Variants of a minibinder against ribosomal protein uS15

The target is small ribosomal subunit protein uS15 from Dinoroseobacter shibae.

Target sequence: MSITAEEKARLIKEYATKEGDTGSPEVQIAILSSRIATLTEHFKSHKKDNHSRRGLLMMVAQRRKLLDYVKGKDEARYQKLISSLGLRR

Starting binder sequence: GLSPEEEIEKLFREEALEALRKMAGESPDPSALSTEEAVRQQADALLLTLEPFIDRGDNETIRRLLKAVGLSDEVIDRIIALAEEYRAAQ

Folding the sequences together gives this model.
Amino acid sequence: MSITAEEKARLIKEYATKEGDTGSPEVQIAILSSRIATLTEHFKSHKKDNHSRRGLLMMVAQRRKLLDYVKGKDEARYQKLISSLGLRR
Amino acid sequence: GLSPEEEIEKLFREEALEALRKMAGESPDPSALSTEEAVRQQADALLLTLEPFIDRGDNETIRRLLKAVGLSDEVIDRIIALAEEYRAAQ
């Protein structure tokens, strides 16, 4: 399940660390969080979908890796990011 | 004793091994990490994903996610009970 171009553009603008930033960890994590939320909503139909299950697990793992990367680089940056996303870890 | 959130994380580690084994064909790294390390990493990633829904009490979303990763309804019921216990302690 993918997000719209409009939603992606909004997330890029909201999470950009500087003007023109389309690929920083903050932006990538925000986009992953939106995709995870969207995929979670589509599981409301509850029928098995092995592609969606695999995609969910891959995105969840990727987001954790990126978050760990940010934490290792800059703890204050990390704390600001997880707070903005509503996460505690 | 373990807090409810710590019990959820432990339960994830115990059950996530089976989910990772079911998904092994999608992760083509047969020798990179020990099974225990892989289980811990996935359990942490899953708990992180559940936190907003635990905080909001969105048990329907919790169940749907956990069914998607392959946990049994029995285990899911236990996790939801622990999530409710966590929220009651806040």

Every structure and outcome here is a model's prediction, not an experimental measurement.

The first variant changes the binder's P to E at position 52, in helix 2, and K to S at position 67, in helix 3. P52 rests against target L87, while K67 has no stable contact. Predicted binding after these substitutions improves greatly, and this becomes the current lead. E52 keeps the L87 contact and adds a salt bridge to target R63, while S67 stays unengaged. The bridge is the likeliest explanation, though the two substitutions are not separated here.

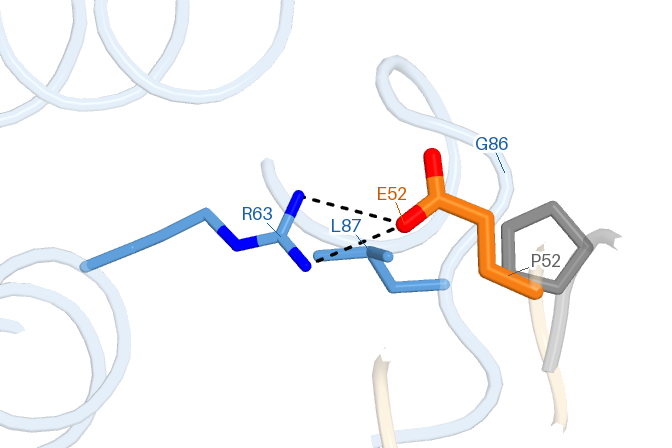
P to E at position 52 beside target R63, G86 and L87, with the old side chain gray, the new one orange and target residues blue. The close-ups each come from a single predicted structure, whose polar contacts are dashed; only those that persist from model to model count as bonds in the text.

Binder E51, in helix 2, forms salt bridges with target R88 and R89. If we change E to G at position 51, we see looser predicted binding than with the current lead. Glycine only grazes R88, and binder L48 loses its packing against R89. The missing charge pairs probably account for this, and glycine may also make the helix less stable.

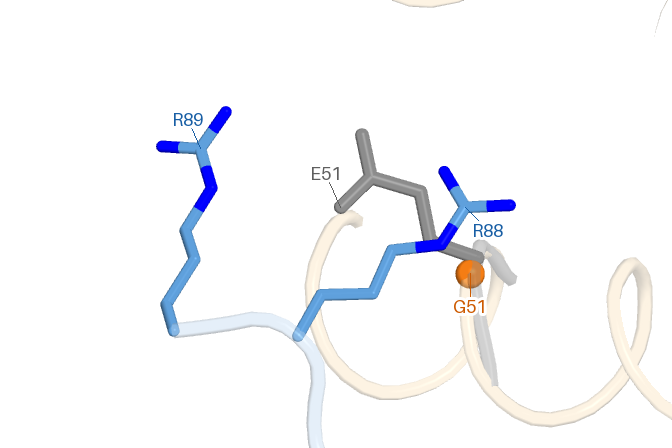
E to G at position 51, with target R88 and R89.

Binder P30 sits in a loop, without lasting contact with the target. As a result of changing P to F at position 30, predicted affinity is gained, and this variant becomes the current lead. The ring lies against target N50, R53, R54 and L57, and binder Q42 now also meets L57. Either the added packing or the release of the loop from proline's backbone constraint could be responsible.

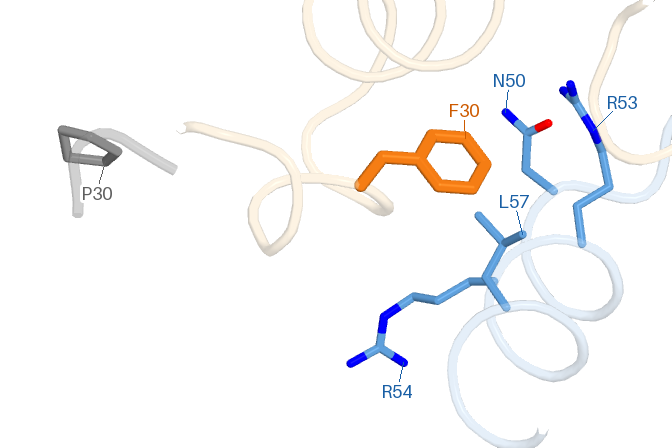
P to F at position 30, with target N50, R53, R54 and L57 and the old binder superposed on the new pose.

The next substitution, F to N at position 30, takes that ring away from the same target patch. Computed affinity holds steady, and the current lead keeps F30. Asparagine makes no persistent contact, although binder M23 picks up target R53. The ring's packing therefore seems dispensable, and the earlier gain may owe more to removing proline.

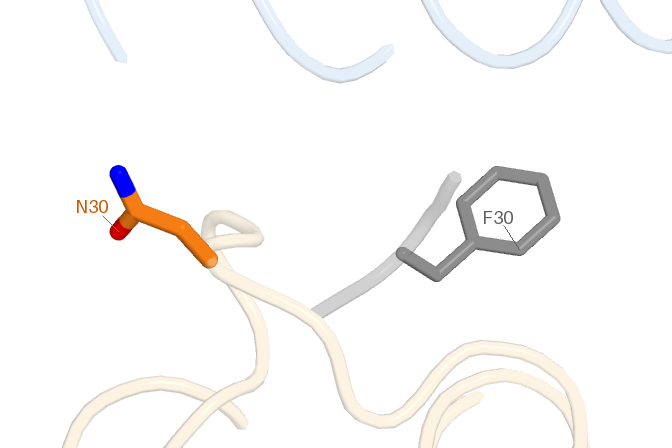
F to N at position 30, with the old binder superposed on the new pose and no target residue near enough to draw.

Consider E to D at position 51, which shortens the binder side chain paired with target R88 and R89. Relative to the current lead, predicted affinity is neither raised nor lowered, so E51 stays. Aspartate preserves both salt bridges, and binder E9 gains one to R89. Set beside the glycine result, this suggests that the negative charge matters more here than its exact reach.

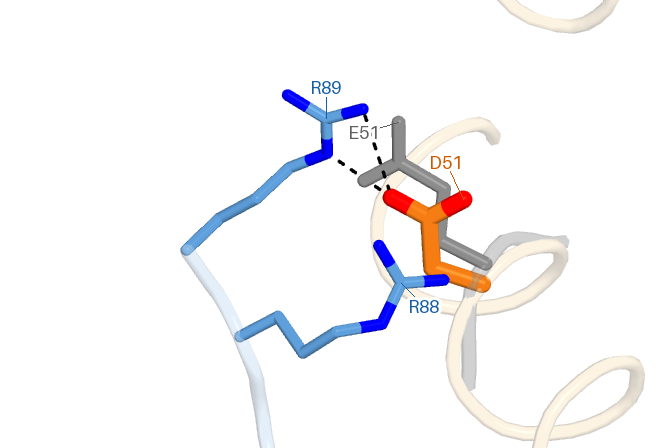
E to D at position 51, with target R88 and R89.

A change is made next door: E to V at position 52, where the glutamate bridges to target R63 and leans on L87. The predicted outcome for binding is a decline, and the substitution is dropped. Valine still touches L87 but cannot pair with R63, and binder F53 loses contact with target T40. Hydrophobic contact alone appears insufficient, and valine's branched side chain may also sit poorly in the helix.

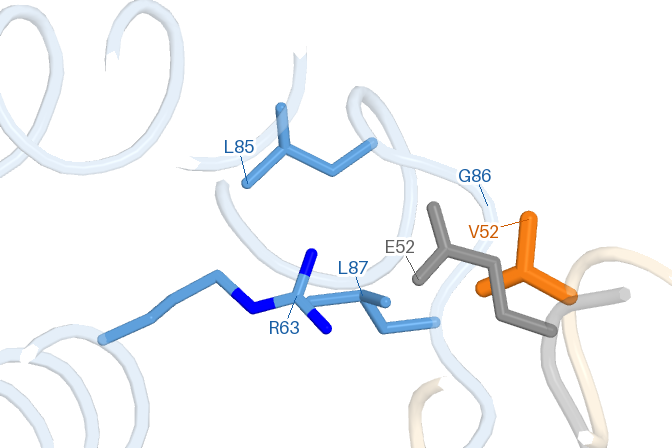
E to V at position 52, with target R63, L85, G86 and L87.

Binder Y86, in helix 4, only brushes target R88. After changing Y to E at position 86, modelled binding remains comparable, and the tyrosine is retained. E86 forms a salt bridge with R88, but binder E51 loses its own bridge to that arginine. One acidic partner may simply be replacing another.

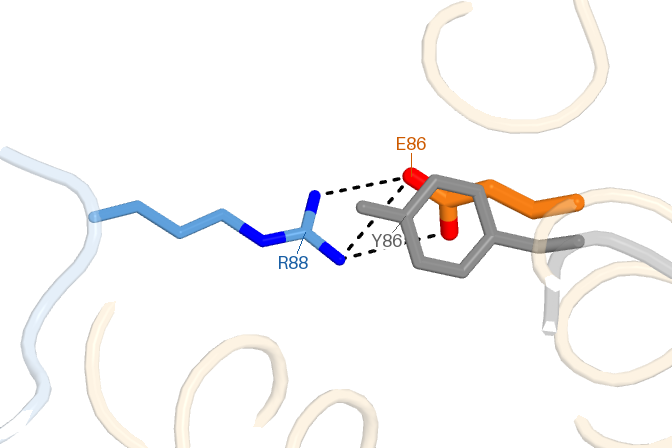
Y to E at position 86, with target R88.

In helix 2, binder Q42 lies against target L57 and hydrogen-bonds to its backbone. If we introduce Q to I at position 42, what we see is steady predicted binding, and the current lead stands. Isoleucine keeps the packing but gives up the hydrogen bond, which suggests that this bond contributes little.

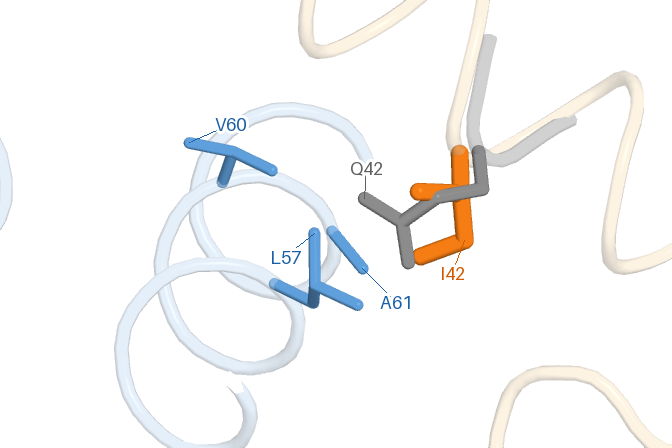
Q to I at position 42, with target L57, V60 and A61.

The next variant combines E to K at position 51 with V to A at position 69, in helix 3. Binder E51 pairs with target R88 and R89, while V69 just reaches target R53. As a result of the two substitutions, much predicted affinity is lost, and neither is kept. Neither new residue holds a contact, and binder L48 comes away from target L87. Placing lysine near two arginines is the likely main cause, consistent with the glycine variant, but A69 may share the blame.

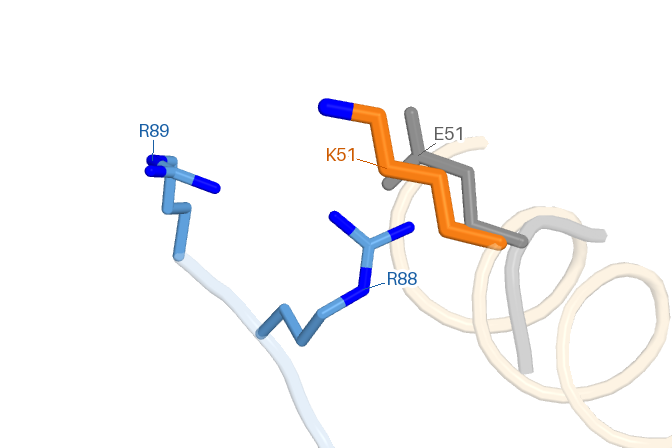
E to K at position 51, with target R88 and R89.

Through Y to R at position 86, the binder exchanges the tyrosine that skims target R88, and its predicted affinity falls. The current lead is unchanged. R86 puts a positive charge close to R88, and the bridge from binder E51 to R88 disappears. That bridge also goes in the E86 variant without evident cost, so repulsion, with no replacement bridge, is the more plausible reason.

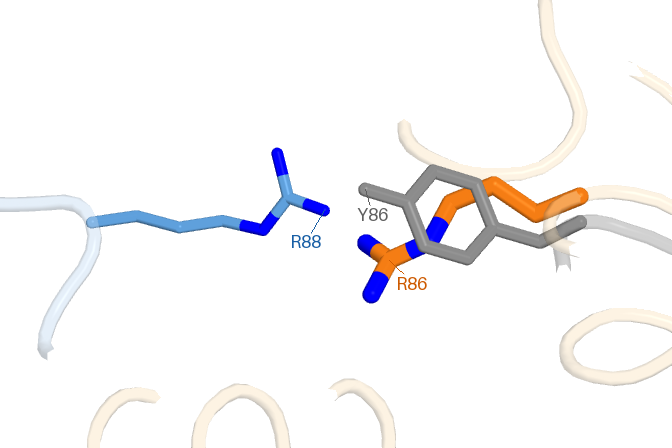
Y to R at position 86, with target R88.

Consider F to D at position 30 together with E to D at position 52. Binder F30 covers target N50, R53, R54 and L57, and E52 engages target R63 and L87. Relative to the current lead, predicted affinity is sharply lowered, and both are discarded. D30 trades the ring's packing for a salt bridge to R54, while D52 keeps L87 but loses R63. Since asparagine is tolerated at position 30, the shorter reach of D52 is a reasonable suspect, though a cost from D30 cannot be excluded.

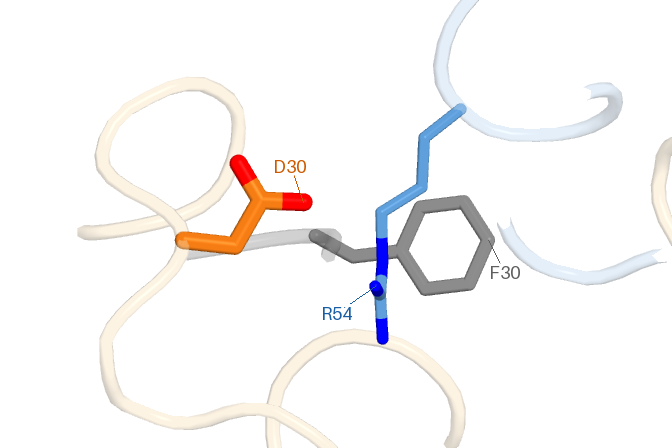
F to D at position 30, with target R54 and the old binder superposed on the new pose.

Another change is made in the binder's loop: S to Y at position 27, where serine lightly touches target N50. The computed outcome for binding is essentially no change, so S27 remains. Tyrosine hydrogen-bonds to N50 and lies against both it and target R54, but binder F30 loses target N50 and R53, and binder L46 loses target L57. The gains and losses may cancel.

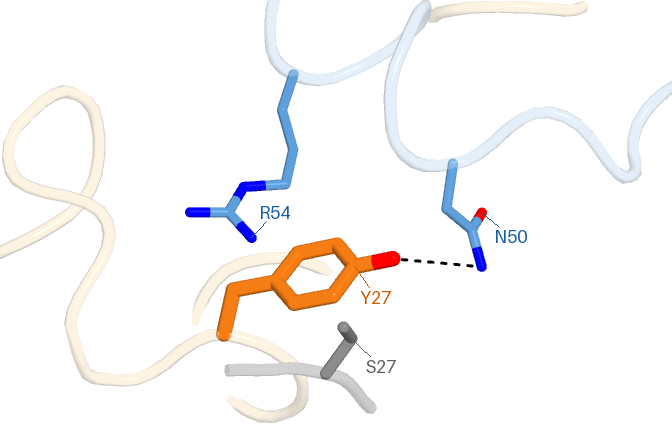
S to Y at position 27, with target N50 and R54.

Two neighbours in helix 2 now change together, E to A at position 52 and F to L at position 53. E52 contacts target R63 and L87, and F53 rests on target T40. Predicted binding deteriorates markedly, and the pair is not carried forward. A52 makes only glancing contact with target G86 and L87, L53 has no stable partner, and binder T61 also leaves T40. Losing the R63 bridge fits the other results at position 52, although the smaller residue at 53 could add to the damage.

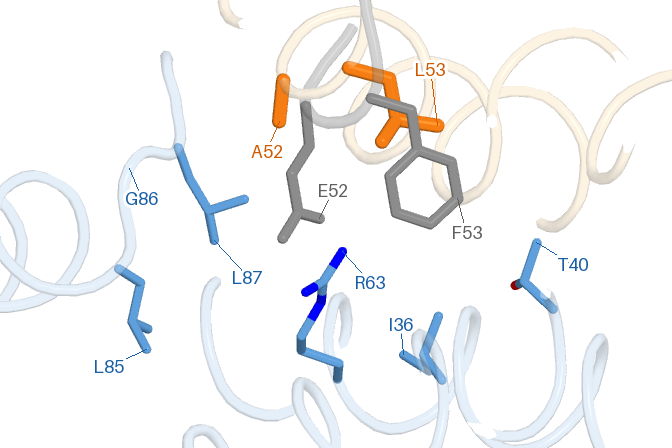
E to A at position 52 and F to L at position 53, with target I36, T40, R63, L85, G86 and L87.

Binder R64, in helix 3, lies across target T40, E41, F43 and K44, with a salt bridge to E41. If we introduce R to A at position 64, we see tighter predicted binding, and this becomes the current lead. Alanine touches only K44, while binder T61 gains a hydrogen bond to that lysine and binder M23 meets target R53. Perhaps a bulky positive side chain beside K44 costs more than its contacts repay.

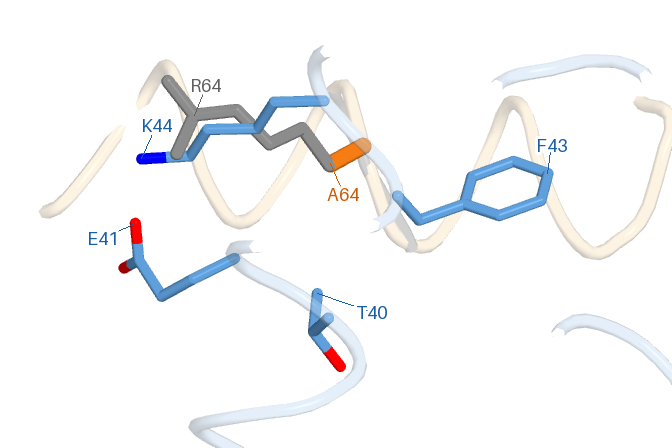
R to A at position 64, with target T40, E41, F43 and K44.

The adjacent binder residue, L65, has only marginal contact with target T40 and L56. As a result of changing L to Y at position 65, predicted affinity is neither gained nor lost, and leucine stays. Tyrosine settles against L56 and binder D58 pairs with target K44, but binder F30 and L46 shed some packing. This looks like a redistribution of contacts across the interface.

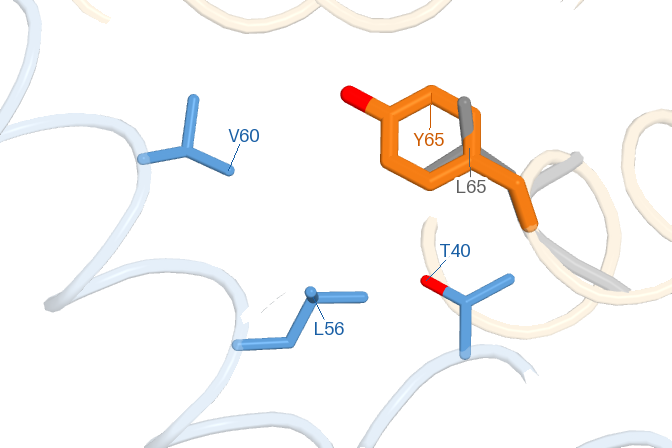
L to Y at position 65, with target T40, L56 and V60.

The binder is next modified through L to V at position 33, in the loop, and L to I at position 65. L33 grazes target L57, as L65 does target T40 and L56. Predicted affinity falls steeply, and the current lead keeps both leucines. V33 has no lasting contact and I65 rests on T40, while binder D29 loses its backbone hydrogen bond with target R54 and binder F30 leaves target N50 and R53. The loop may be disturbed, but the contacts do not fully explain so large a drop or show which substitution causes it.

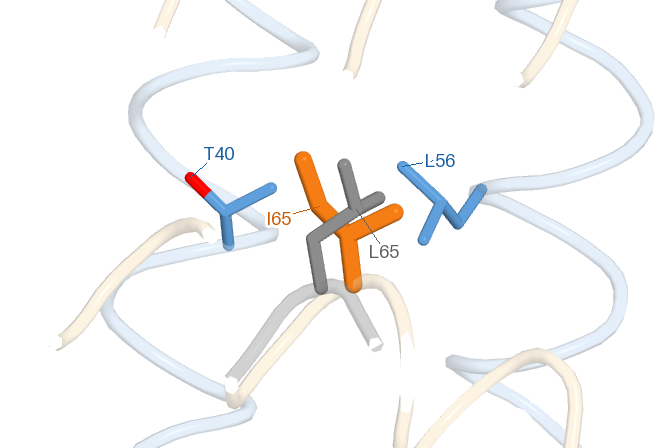
L to I at position 65, with target T40 and L56.

Consider Q to G at position 42, removing the binder side chain that touches target L57 and hydrogen-bonds to its backbone. Relative to the current lead, expected affinity is neither raised nor lowered, and Q42 is retained. Glycine holds no contact, and binder A45 loses target R64 while binder A64 gains target F43. Together with the isoleucine variant, this suggests that position 42 carries little of the interaction.

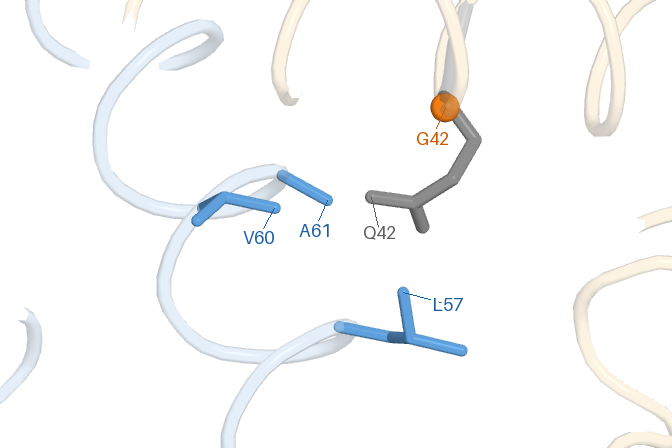
Q to G at position 42, with target L57, V60 and A61.

The best design overall carries P to F at position 30, P to E at position 52, R to A at position 64 and K to S at position 67. It is predicted to bind far better than the start, with a confidently modelled interface.

Final binder sequence: GLSPEEEIEKLFREEALEALRKMAGESPDFSALSTEEAVRQQADALLLTLEEFIDRGDNETIRALLSAVGLSDEVIDRIIALAEEYRAAQ

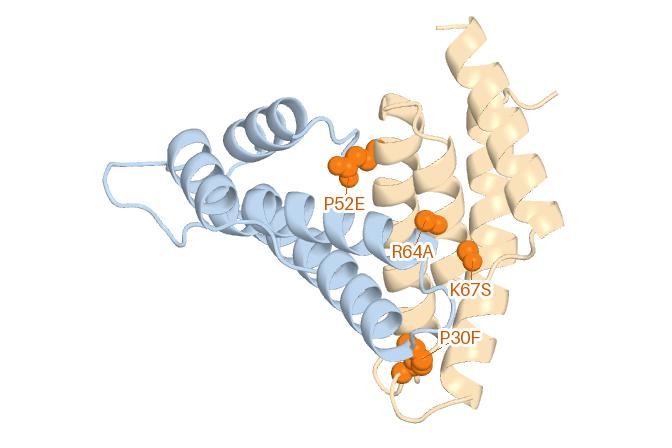
The whole final complex, with the target pale blue, the binder pale orange and side chains that differ from the start as orange spheres.

Against this target, the predictions favor acidic residues on binder helix 2 facing the target's arginines: glutamate or aspartate at position 51 for R88 and R89, and glutamate at position 52 to reach R63. Around them, binder A45, L46, L48 and F53 supply nonpolar packing against a surface that includes target T40, L57, V60 and L87, though none is tested alone. Position 30 does better with phenylalanine or asparagine than with proline, and position 64 with alanine than with arginine. Positions 27 and 42 tolerate the substitutions tried.

The predictions argue against removing the acid at binder position 51 or 52 and against placing a positive charge near target R88. They also counsel against putting valine at 33 and isoleucine at 65 together, however conservative that pair of substitutions looks.